# Mutating an antibody Fv against a DinB-like domain-containing protein

The target is a DinB-like domain-containing protein: MPDSHLNSYVRMKLAVTEETPAVKTYEESLWADLPEAKSGAIQMSLDLLDALHRRWMAFLRALPERDFNKAFMHPEWGRVPLDEAIGMYAWHCRHHAAHIENALAAARA

The starting Fv, numbered sequentially along each chain: VH: EVKLVESGGGLVQPGGSLSLSCAASGFTFSDYRMTWVRQPPGKALEWLALIRKARAGSTTEYSASVKGRFTISRDNSQSILYLQMNALRAEDSATYYCTRDMKYPYFTDYWGQGTTLTVSS VL: DIQMTQSPASLSVSVGETVTITCRATKNVYSRVAWYQQKQGRSPQLLVYAASNLADGVPSRFSGSGSGTQFSLRINSLQSEDFGNYYCQHAFFDHYTFGGGTKLEIK

Here is the predicted structure of the unmutated complex.
């Protein structure tokens, strides 16, 4: 679902550009019920997801090591360091797991 | 094989202090979140503290029951987890377990055998 | 401030029966729930993580389900080695909470 990927991407950028910013939750089901989400624009959603994932990976690969301990504050999950947010995202999104872990390994090399 | 071995338990008077340690082997210690969990005799499990992996800043979190009295720390070069316990009370009597969280998605996957603390006058 | 309420507190059942243990969270914990088995005199062992994922080496007669505030652990065709205590746990990024436990005894 592109909406959840967009939100995760924004949260990670907020974590590195602000001081432990609070992030907002969103009603995933309400977003999914909006007309453009329901209209069957499947190719548009796939193109968005692909472009978003590429930009997200470029962002992660360029991060300095010290930024992985920067965090955001989730109203329910609490303090979430970037390193842990990346790991949780990779696990929740299994088709992206290899890409995320390769970026982490490349950052260490 | 992953191995966690706690030590340092014993008998302590109320108000006293004790330091537990946990020797870890079989995995890259600095890459994992670690926790302490206790279990009073015949009672439920209680999470006490976590310490994040080195890349996440080795930051710590505590349950309300021990915050201010207990300190979790780690020595990544020796692969040792510590729990410093101060101002001990009778209700702190329990078996203390060293635990590891899996890398993703951060659930506890390994437990040590435990070390027993008894706080009595 | 999340509480995990586990039920029943104990069960007395026979080998071969199917049992279900439930866990209720006071707030939405999404799928951030794990289940542990603790046999008498031993350390806990992970059975299920993230509500429904079986840990390595856990027999397929165990299954977890649920999301949000209601979670279940099901044991089909109970075996003699399954008796012991069972704990649910929620695990957020800065704190964990265990349920009160369920004692599973042989009838």
């Amino acid at each position: 679902m592109p909406d959840s990927h967009l939100n995760s991407y924004v949260r990670m950028k907020l974590a590195v550009t602000e001081e432990t910013p609070a992030v907002k939750t969103y009603e995933e089901s309400l977003w999914a019920d909006l007309p453009e989400a329901k209209s069957g624009a499947i190719q548009m959603s796939l193109d968005l997801l692909d472009a978003l994932h590429r930009r997200w990976m470029a962002f992660l690969r360029a991060l300095p090591e010290r930024d992985f301990n920067k965090a955001f504050m989730h109203p329910e999950w609490g303090r979430v360091p970037l390193d842990e947010a990346i790991g949780m995202y990779a696990w929740h999104c299994r088709h992206h797991a290899a890409h995320i872990e390769n970026a982490l390994a490349a950052a260490r090399a | 094989e992953v191995k966690l071995v706690e030590s340092g338990g014993g008998l302590v008077q109320p108000g006293g202090s004790l330091s537990l340690s946990c020797a870890a082997s079989g995995f890259t210690f600095s890459d994992y979140r670690m926790t302490w969990v206790r279990q009073p005799p015949g009672k439920a499990l209680e999470w006490l503290a976590l310490i994040r992996k080195a890349r996440a800043g080795s930051t710590t979190e505590y349950s309300a029951s021990v915050k201010g009295r207990f300190t979790i720390s780690r020595d990544n070069s020796q692969s040792i987890l510590y729990l410093q316990m101060n101002a001990l009370r009778a209700e702190d009597s329990a078996t203390y377990y060293c635990t590891r969280d899996m890398k993703y998605p951060y659930f506890t996957d390994y437990w040590g055998q435990g070390t027993t603390l008894t706080v009595s006058s | 401030d999340i509480q995990m309420t586990q039920s029943p507190a104990s069960l007395s059942v026979s080998v071969g029966e199917t049992v279900t243990i439930t866990c209720r969270a006071t707030k939405n914990v999404y799928s951030r729930v794990a289940w542990y088995q603790q046999k008498q005199g031993r350390s806990p062992q992970l059975l299920v993580y993230a509500a429904s994922n079986l840990a390595d080496g856990v027999p397929s007669r165990f299954s977890g389900s649920g999301s949000g505030t209601q979670f279940s652990l099901r044991i089909n065709s109970l075996q003699s080695e399954d008796f012991g205590n069972y704990y649910c746990q929620h695990a957020f990024f800065d704190h964990y909470t265990f349920g009160g436990g369920t004692k599973l005894e042989i009838k």

All structures and binding outcomes here are computed, and none has been tested experimentally.

## Heavy-chain Lys53 to Arg, light-chain Asp94 to Thr

Problem: Lys53 forms a salt bridge with target Asp83, and Asp94 rests against target Gly78. What do arginine and threonine change?

Solution: They are predicted to improve binding and enter the working design. Arg53 keeps the bridge. Thr94 hydrogen-bonds to the target Trp77 backbone, possibly offsetting hydrogen bonds lost by light-chain Tyr30 and Phe93.

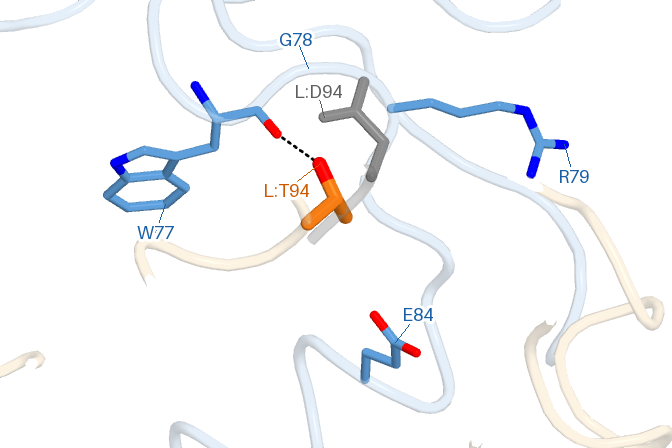
Light-chain Asp94 (gray) to Thr (orange), with target Trp77 and Gly78 in blue. Dashes in these pictures mark polar contacts in a single prediction; the text counts only contacts that most of the models share.

## Heavy-chain Arg52 to Tyr and Arg55 to Gln

Problem: Arg52 pairs with target Glu84, and Arg55 with target Glu65. Can neutral polar residues stand in?

Solution: The variant scores far below the working design. It cannot be placed reliably, plausibly because this acidic surface needs positive partners.

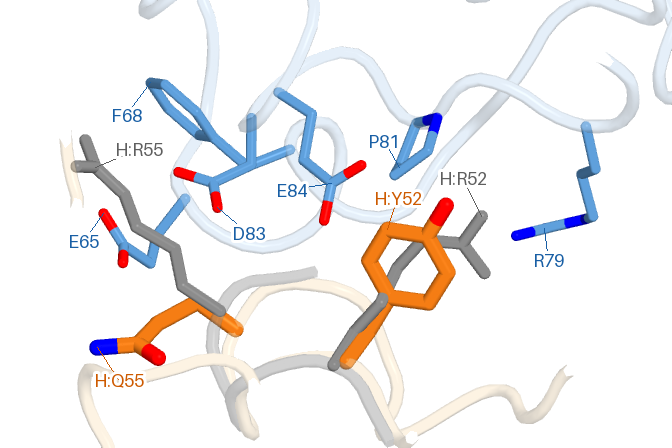
Heavy-chain Arg52 to Tyr and Arg55 to Gln, overlaid on the earlier pose near target Glu65 and Glu84.

## Heavy-chain Gly57 to Asp and Tyr106 to Gln

Problem: Gly57 grazes target Asn69, while Tyr106 lies against target Glu84 and Met88. How do aspartate and glutamine fare?

Solution: They are predicted to weaken binding. Asp57 hydrogen-bonds to Asn69, but Gln106 loses Met88 and heavy-chain Arg55 loses its bridge to target Glu65, probably outweighing the gain.

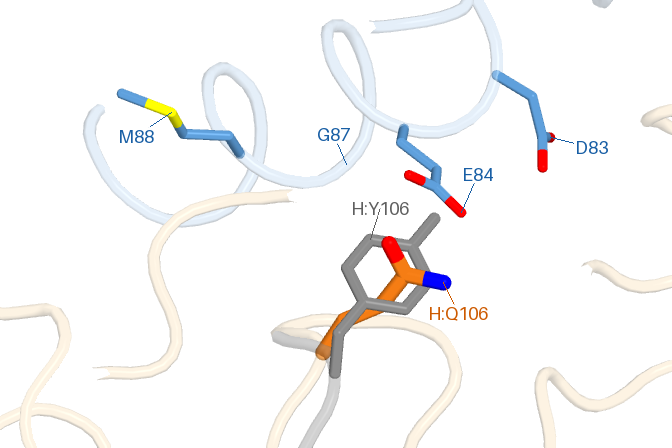
Heavy-chain Tyr106 to Gln, near target Glu84 and Met88.

## Heavy-chain Arg33 to His and Pro105 to Phe

Problem: Arg33 pairs with target Glu84, and Pro105 touches target Met88 and Trp91. Do aromatic rings suit these positions?

Solution: Predicted binding is much worse, with no dependable placement. Mostly neutral histidine may forfeit the salt bridge, and phenylalanine may reshape the loop.

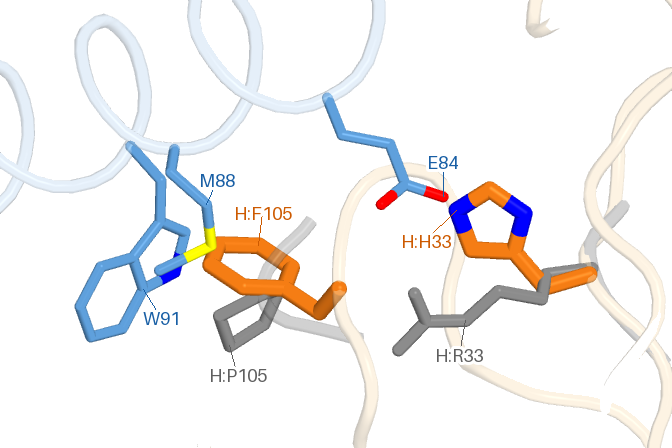
Heavy-chain Arg33 to His and Pro105 to Phe, overlaid on the earlier pose near target Glu84 and Trp91.

## Heavy-chain Ala56 to Ile and Tyr106 to Arg

Problem: Ala56 sits against target Pro81 and Asp83, and Tyr106 against target Glu84 and Met88. What follows from adding bulk and positive charge?

Solution: The pair is predicted to impair binding greatly. The geometry is uncertain, but isoleucine may crowd its neighbours, and arginine may suit nonpolar Met88 poorly.

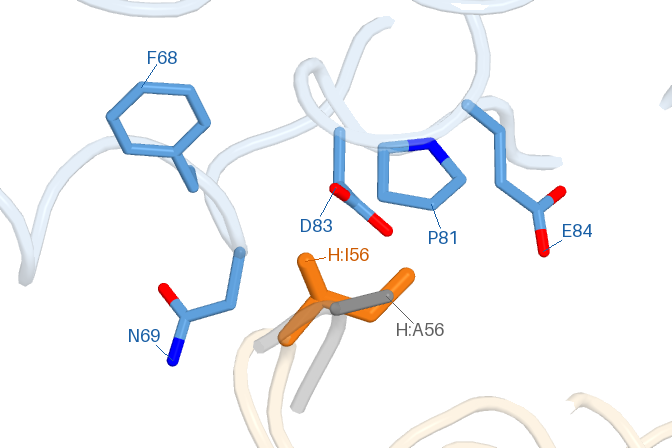
Heavy-chain Ala56 to Ile, overlaid on the earlier pose near target Pro81 and Asp83.

## Heavy-chain Thr59 to Tyr, light-chain Phe93 to Leu

Problem: Thr59 brushes target Arg79, and Phe93 contacts target Trp77 and Met88. What if one gains a ring and the other loses one?

Solution: This scores far below the working design and yields no trustworthy arrangement. Leucine may cover the hydrophobic patch less well, though Tyr59 could also be responsible.

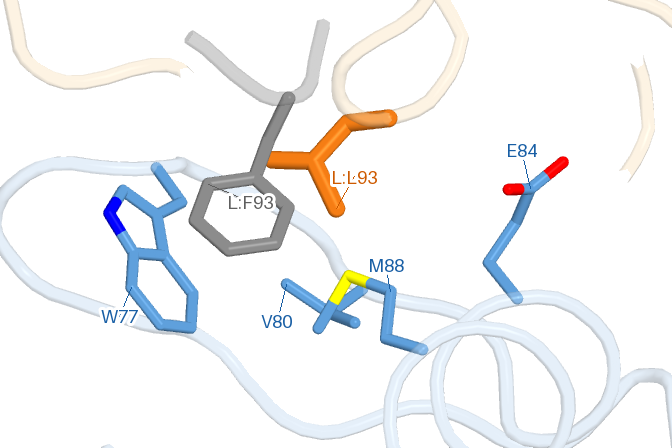
Light-chain Phe93 to Leu, near target Trp77 and Met88.

## Heavy-chain Arg52 to Ala and Arg55 to Ala

Problem: Besides forming salt bridges, Arg52 touches target Pro81 and Arg55 touches target Phe68. What does trimming both do?

Solution: It is predicted to weaken binding sharply, leaving the placement unresolved. Both polar and small replacements fare poorly, suggesting that at least one arginine matters.

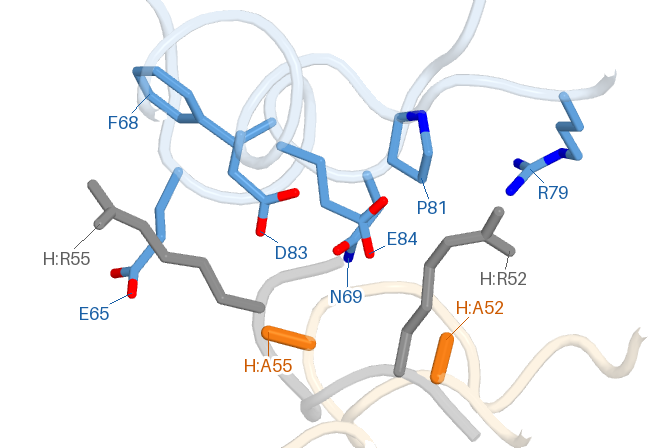
Heavy-chain Arg52 to Ala and Arg55 to Ala, near target Glu65, Phe68, Pro81 and Glu84.

## Heavy-chain Arg53 to Lys and Pro105 to Ser

Problem: Arg53 pairs with target Asp83, and Pro105 meets target Met88 and Trp91. How do lysine and serine compare?

Solution: The variant is predicted to bind much worse, and its contacts are uncertain. Lysine formed the bridge in the starting design, so suspicion falls on serine, which lacks proline's rigid, nonpolar ring.

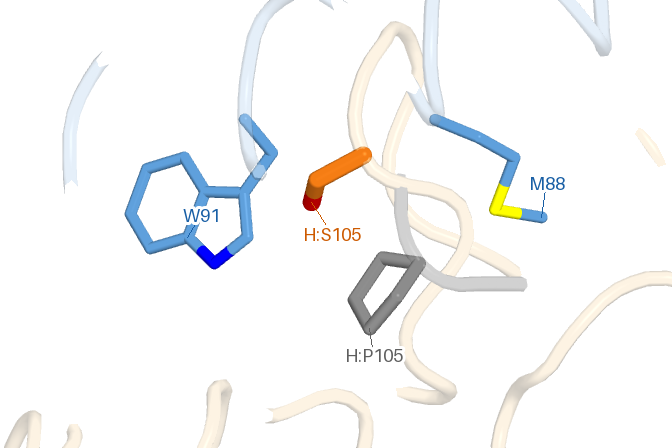
Heavy-chain Pro105 to Ser, near target Met88 and Trp91.

## Heavy-chain Lys103 to Tyr and Tyr106 to Phe

Problem: Lys103 has no consistent target partner, while Tyr106 contacts target Glu84 and Met88. What do tyrosine and phenylalanine change?

Solution: They are predicted to strengthen binding, and both join the working design. Tyr103 lies against target Asp83 and Gly87, hydrogen-bonding to both backbones and the Asp83 side chain. Phe106 keeps Glu84, and heavy-chain Tyr104 picks up Met88. Engaging an idle position probably helps, although neither mutation is tested alone.

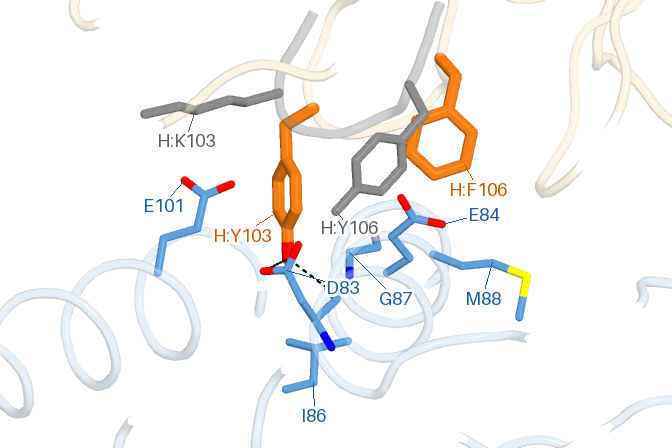
Heavy-chain Lys103 to Tyr and Tyr106 to Phe, near target Asp83, Glu84, Gly87 and Met88.

## Heavy-chain Arg53 to Leu and Tyr103 to Leu

Problem: Both residues make polar contacts with target Asp83, and Tyr103 also bonds to target Gly87. Can leucines serve here?

Solution: The variant scores far below the updated working design. Leu53 only skims the target, and Leu103 makes no lasting contact. Heavy-chain Arg55 and Tyr104 bond to Asp83 instead, but give up other contacts and apparently cannot compensate.

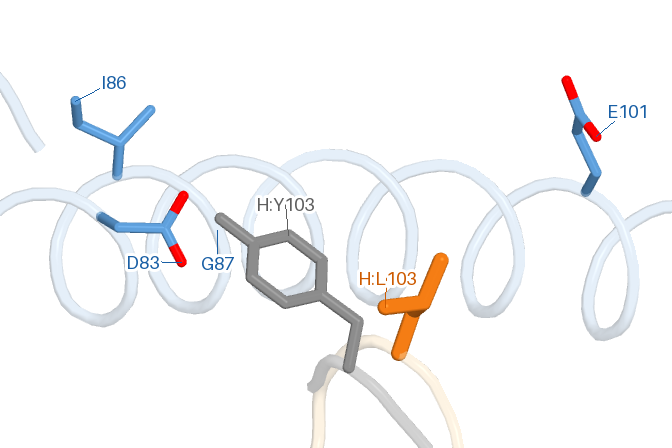
Heavy-chain Tyr103 to Leu, near target Asp83 and Gly87.

## Heavy-chain Tyr103 to Phe, light-chain Phe93 to Met

Problem: Tyr103 hydrogen-bonds to target Asp83 and Gly87, while Phe93 covers target Trp77, Val80, Glu84 and Met88. How do phenylalanine and methionine fare?

Solution: Predicted binding falls steeply. Phe103 touches Asp83 without hydrogen bonds, and Met93 reaches only target Glu76 and Trp77. The missing hydroxyl and reduced hydrophobic coverage may both contribute.

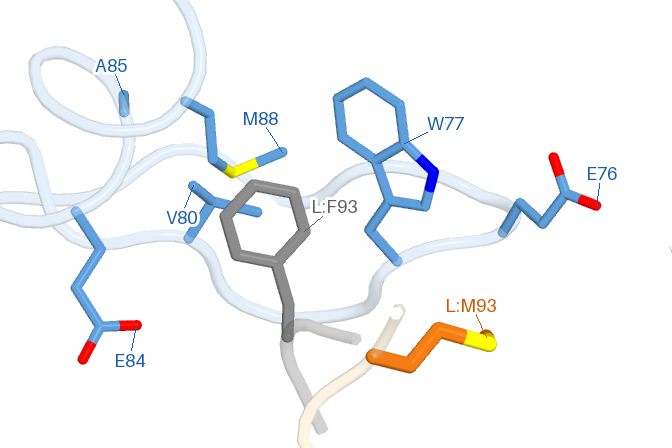
Light-chain Phe93 to Met, near target Glu76, Trp77, Val80 and Met88.

## Heavy-chain Ala56 to Pro and Tyr104 to Ser

Problem: Ala56 touches target Pro81 and Asp83, and Tyr104 spans target Gly87, Met88 and Trp91. What happens with proline and serine?

Solution: They are predicted to impair binding severely. Ser104 hydrogen-bonds to target Gly87 and Arg94 but leaves Met88 and Trp91. Pro56 reaches target Asn69, while heavy-chain Arg55 loses its backbone hydrogen bond there. The new bonds seem a poor trade for aromatic packing.

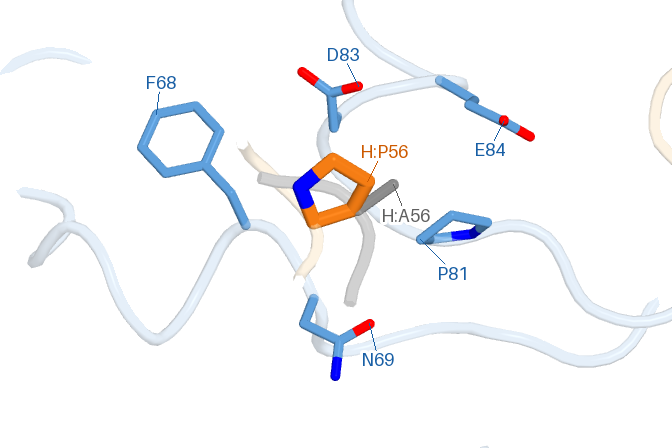
Heavy-chain Ala56 to Pro, near target Asn69, Pro81 and Asp83.

## Heavy-chain Gly57 to Leu and Thr59 to Ile

Problem: Gly57 and Thr59 scarcely reach target Asn69 and Arg79, respectively. What do larger hydrophobic residues do?

Solution: The pair scores far below the working design, with no reliable geometry. Nonpolar bulk may suit these polar neighbours poorly, or the loop may need glycine's flexibility.

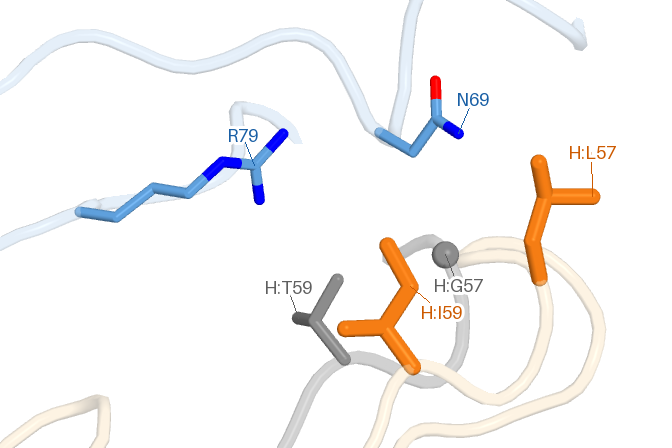
Heavy-chain Gly57 to Leu and Thr59 to Ile, near target Asn69 and Arg79.

## Heavy-chain Ala56 to Glu and Phe106 to Tyr

Problem: Ala56 adjoins target Pro81 and Asp83, and Phe106 touches target Glu84. Do more polar residues fit?

Solution: The variant is predicted to bind far worse, and its placement is unclear. Earlier designs accommodate Tyr106, so crowding by Glu56 or its repulsion from Asp83 is the likelier cause.

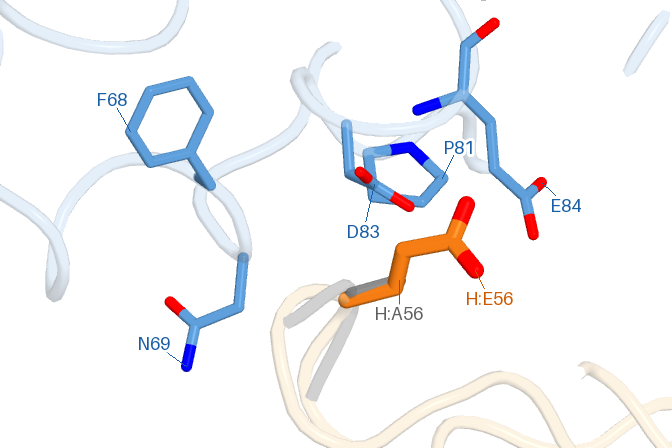
Heavy-chain Ala56 to Glu, overlaid on the earlier pose near target Pro81 and Asp83.

## Heavy-chain Gly57 to Arg, light-chain Phe92 to Tyr

Problem: Gly57 grazes target Asn69, and Phe92 leans on target Trp77. What do arginine and tyrosine bring?

Solution: They are predicted to weaken binding. Arg57 contacts Asn69 and Tyr92 adds a hydrogen bond to Trp77, but heavy-chain Arg55 loses its backbone bond to Asn69 and heavy-chain Ala56 leaves target Pro81. Replacing glycine may shift the loop.

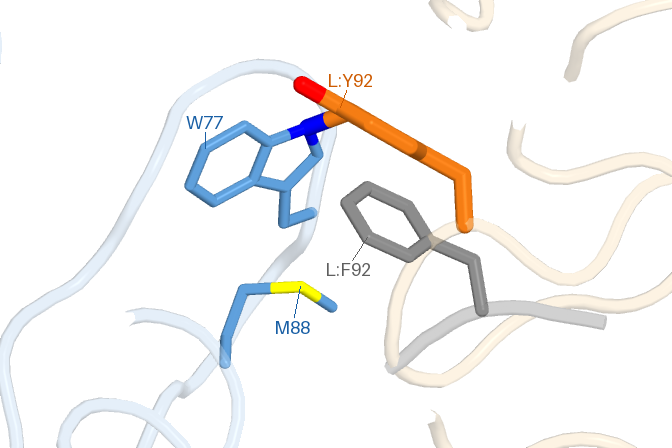
Light-chain Phe92 to Tyr, near target Trp77 and Met88.

## Heavy-chain Gly57 to Tyr, light-chain Phe92 to Met

Problem: With Gly57 just reaching target Asn69 and Phe92 against target Trp77, how do tyrosine and methionine compare?

Solution: They score far below the working design. Both contact the same partners, but heavy-chain Arg55 and Tyr103 lose their hydrogen bonds to the target backbone, suggesting a disturbance beyond the mutated sites.

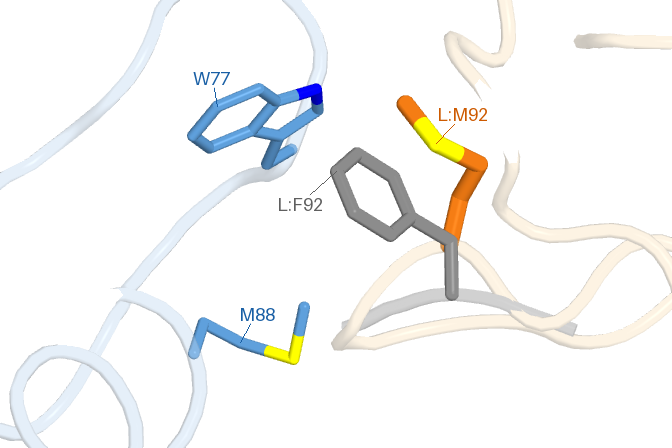
Light-chain Phe92 to Met, near target Trp77 and Met88.

## Heavy-chain Tyr103 to Trp, light-chain Phe93 to Tyr

Problem: Tyr103 bonds to target Asp83 and Gly87, and Phe93 covers target Trp77, Val80, Glu84 and Met88. What happens with different aromatics?

Solution: The pair is predicted to impair binding. Tyr93 keeps its packing and hydrogen-bonds to Glu84, but Trp103 meets Asp83 and Glu84 without hydrogen bonds. Heavy-chain Arg52 and light-chain Thr94 also lose bonds to the target backbone, probably adding to the cost.

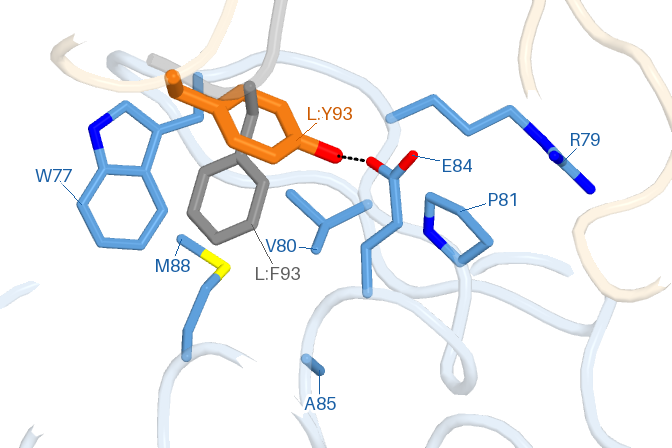
Light-chain Phe93 to Tyr, near target Trp77, Val80, Glu84 and Met88.

## The final design and what the target favors

The best design carries heavy-chain Lys53 to Arg, Lys103 to Tyr and Tyr106 to Phe, plus light-chain Asp94 to Thr. It is predicted to bind far better than the start, with moderate confidence in the modelled interface.

Its sequence: VH: EVKLVESGGGLVQPGGSLSLSCAASGFTFSDYRMTWVRQPPGKALEWLALIRRARAGSTTEYSASVKGRFTISRDNSQSILYLQMNALRAEDSATYYCTRDMYYPFFTDYWGQGTTLTVSS VL: DIQMTQSPASLSVSVGETVTITCRATKNVYSRVAWYQQKQGRSPQLLVYAASNLADGVPSRFSGSGSGTQFSLRINSLQSEDFGNYYCQHAFFTHYTFGGGTKLEIK

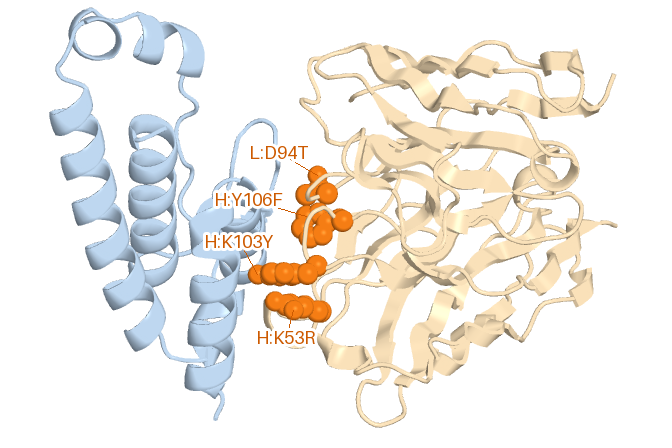
The final complex, with the target pale blue, the binder pale orange and the mutated side chains as orange spheres.

Because the mutations come in pairs, preferences at single positions are inferences. The predictions favor positive charge against the target's acids: heavy-chain Arg33 and Arg52 at Glu84, Arg53 at Asp83, and Arg55 at Glu65. They also favor heavy-chain Tyr103, which combines packing with hydrogen bonds at target Asp83 and Gly87, as leucine, phenylalanine and tryptophan do not.

Elsewhere they favor rings: heavy-chain Tyr104 and Pro105 against target Trp91, heavy-chain Phe106 against target Glu84, and light-chain Phe92 and Phe93 around target Trp77, whose backbone bonds to small, polar light-chain Thr94.

The predictions argue against enlarging heavy-chain Ala56 or Gly57, neutralizing the arginines, placing an acid beside target Asp83, or gaining a hydrogen bond at the expense of existing packing and backbone bonds.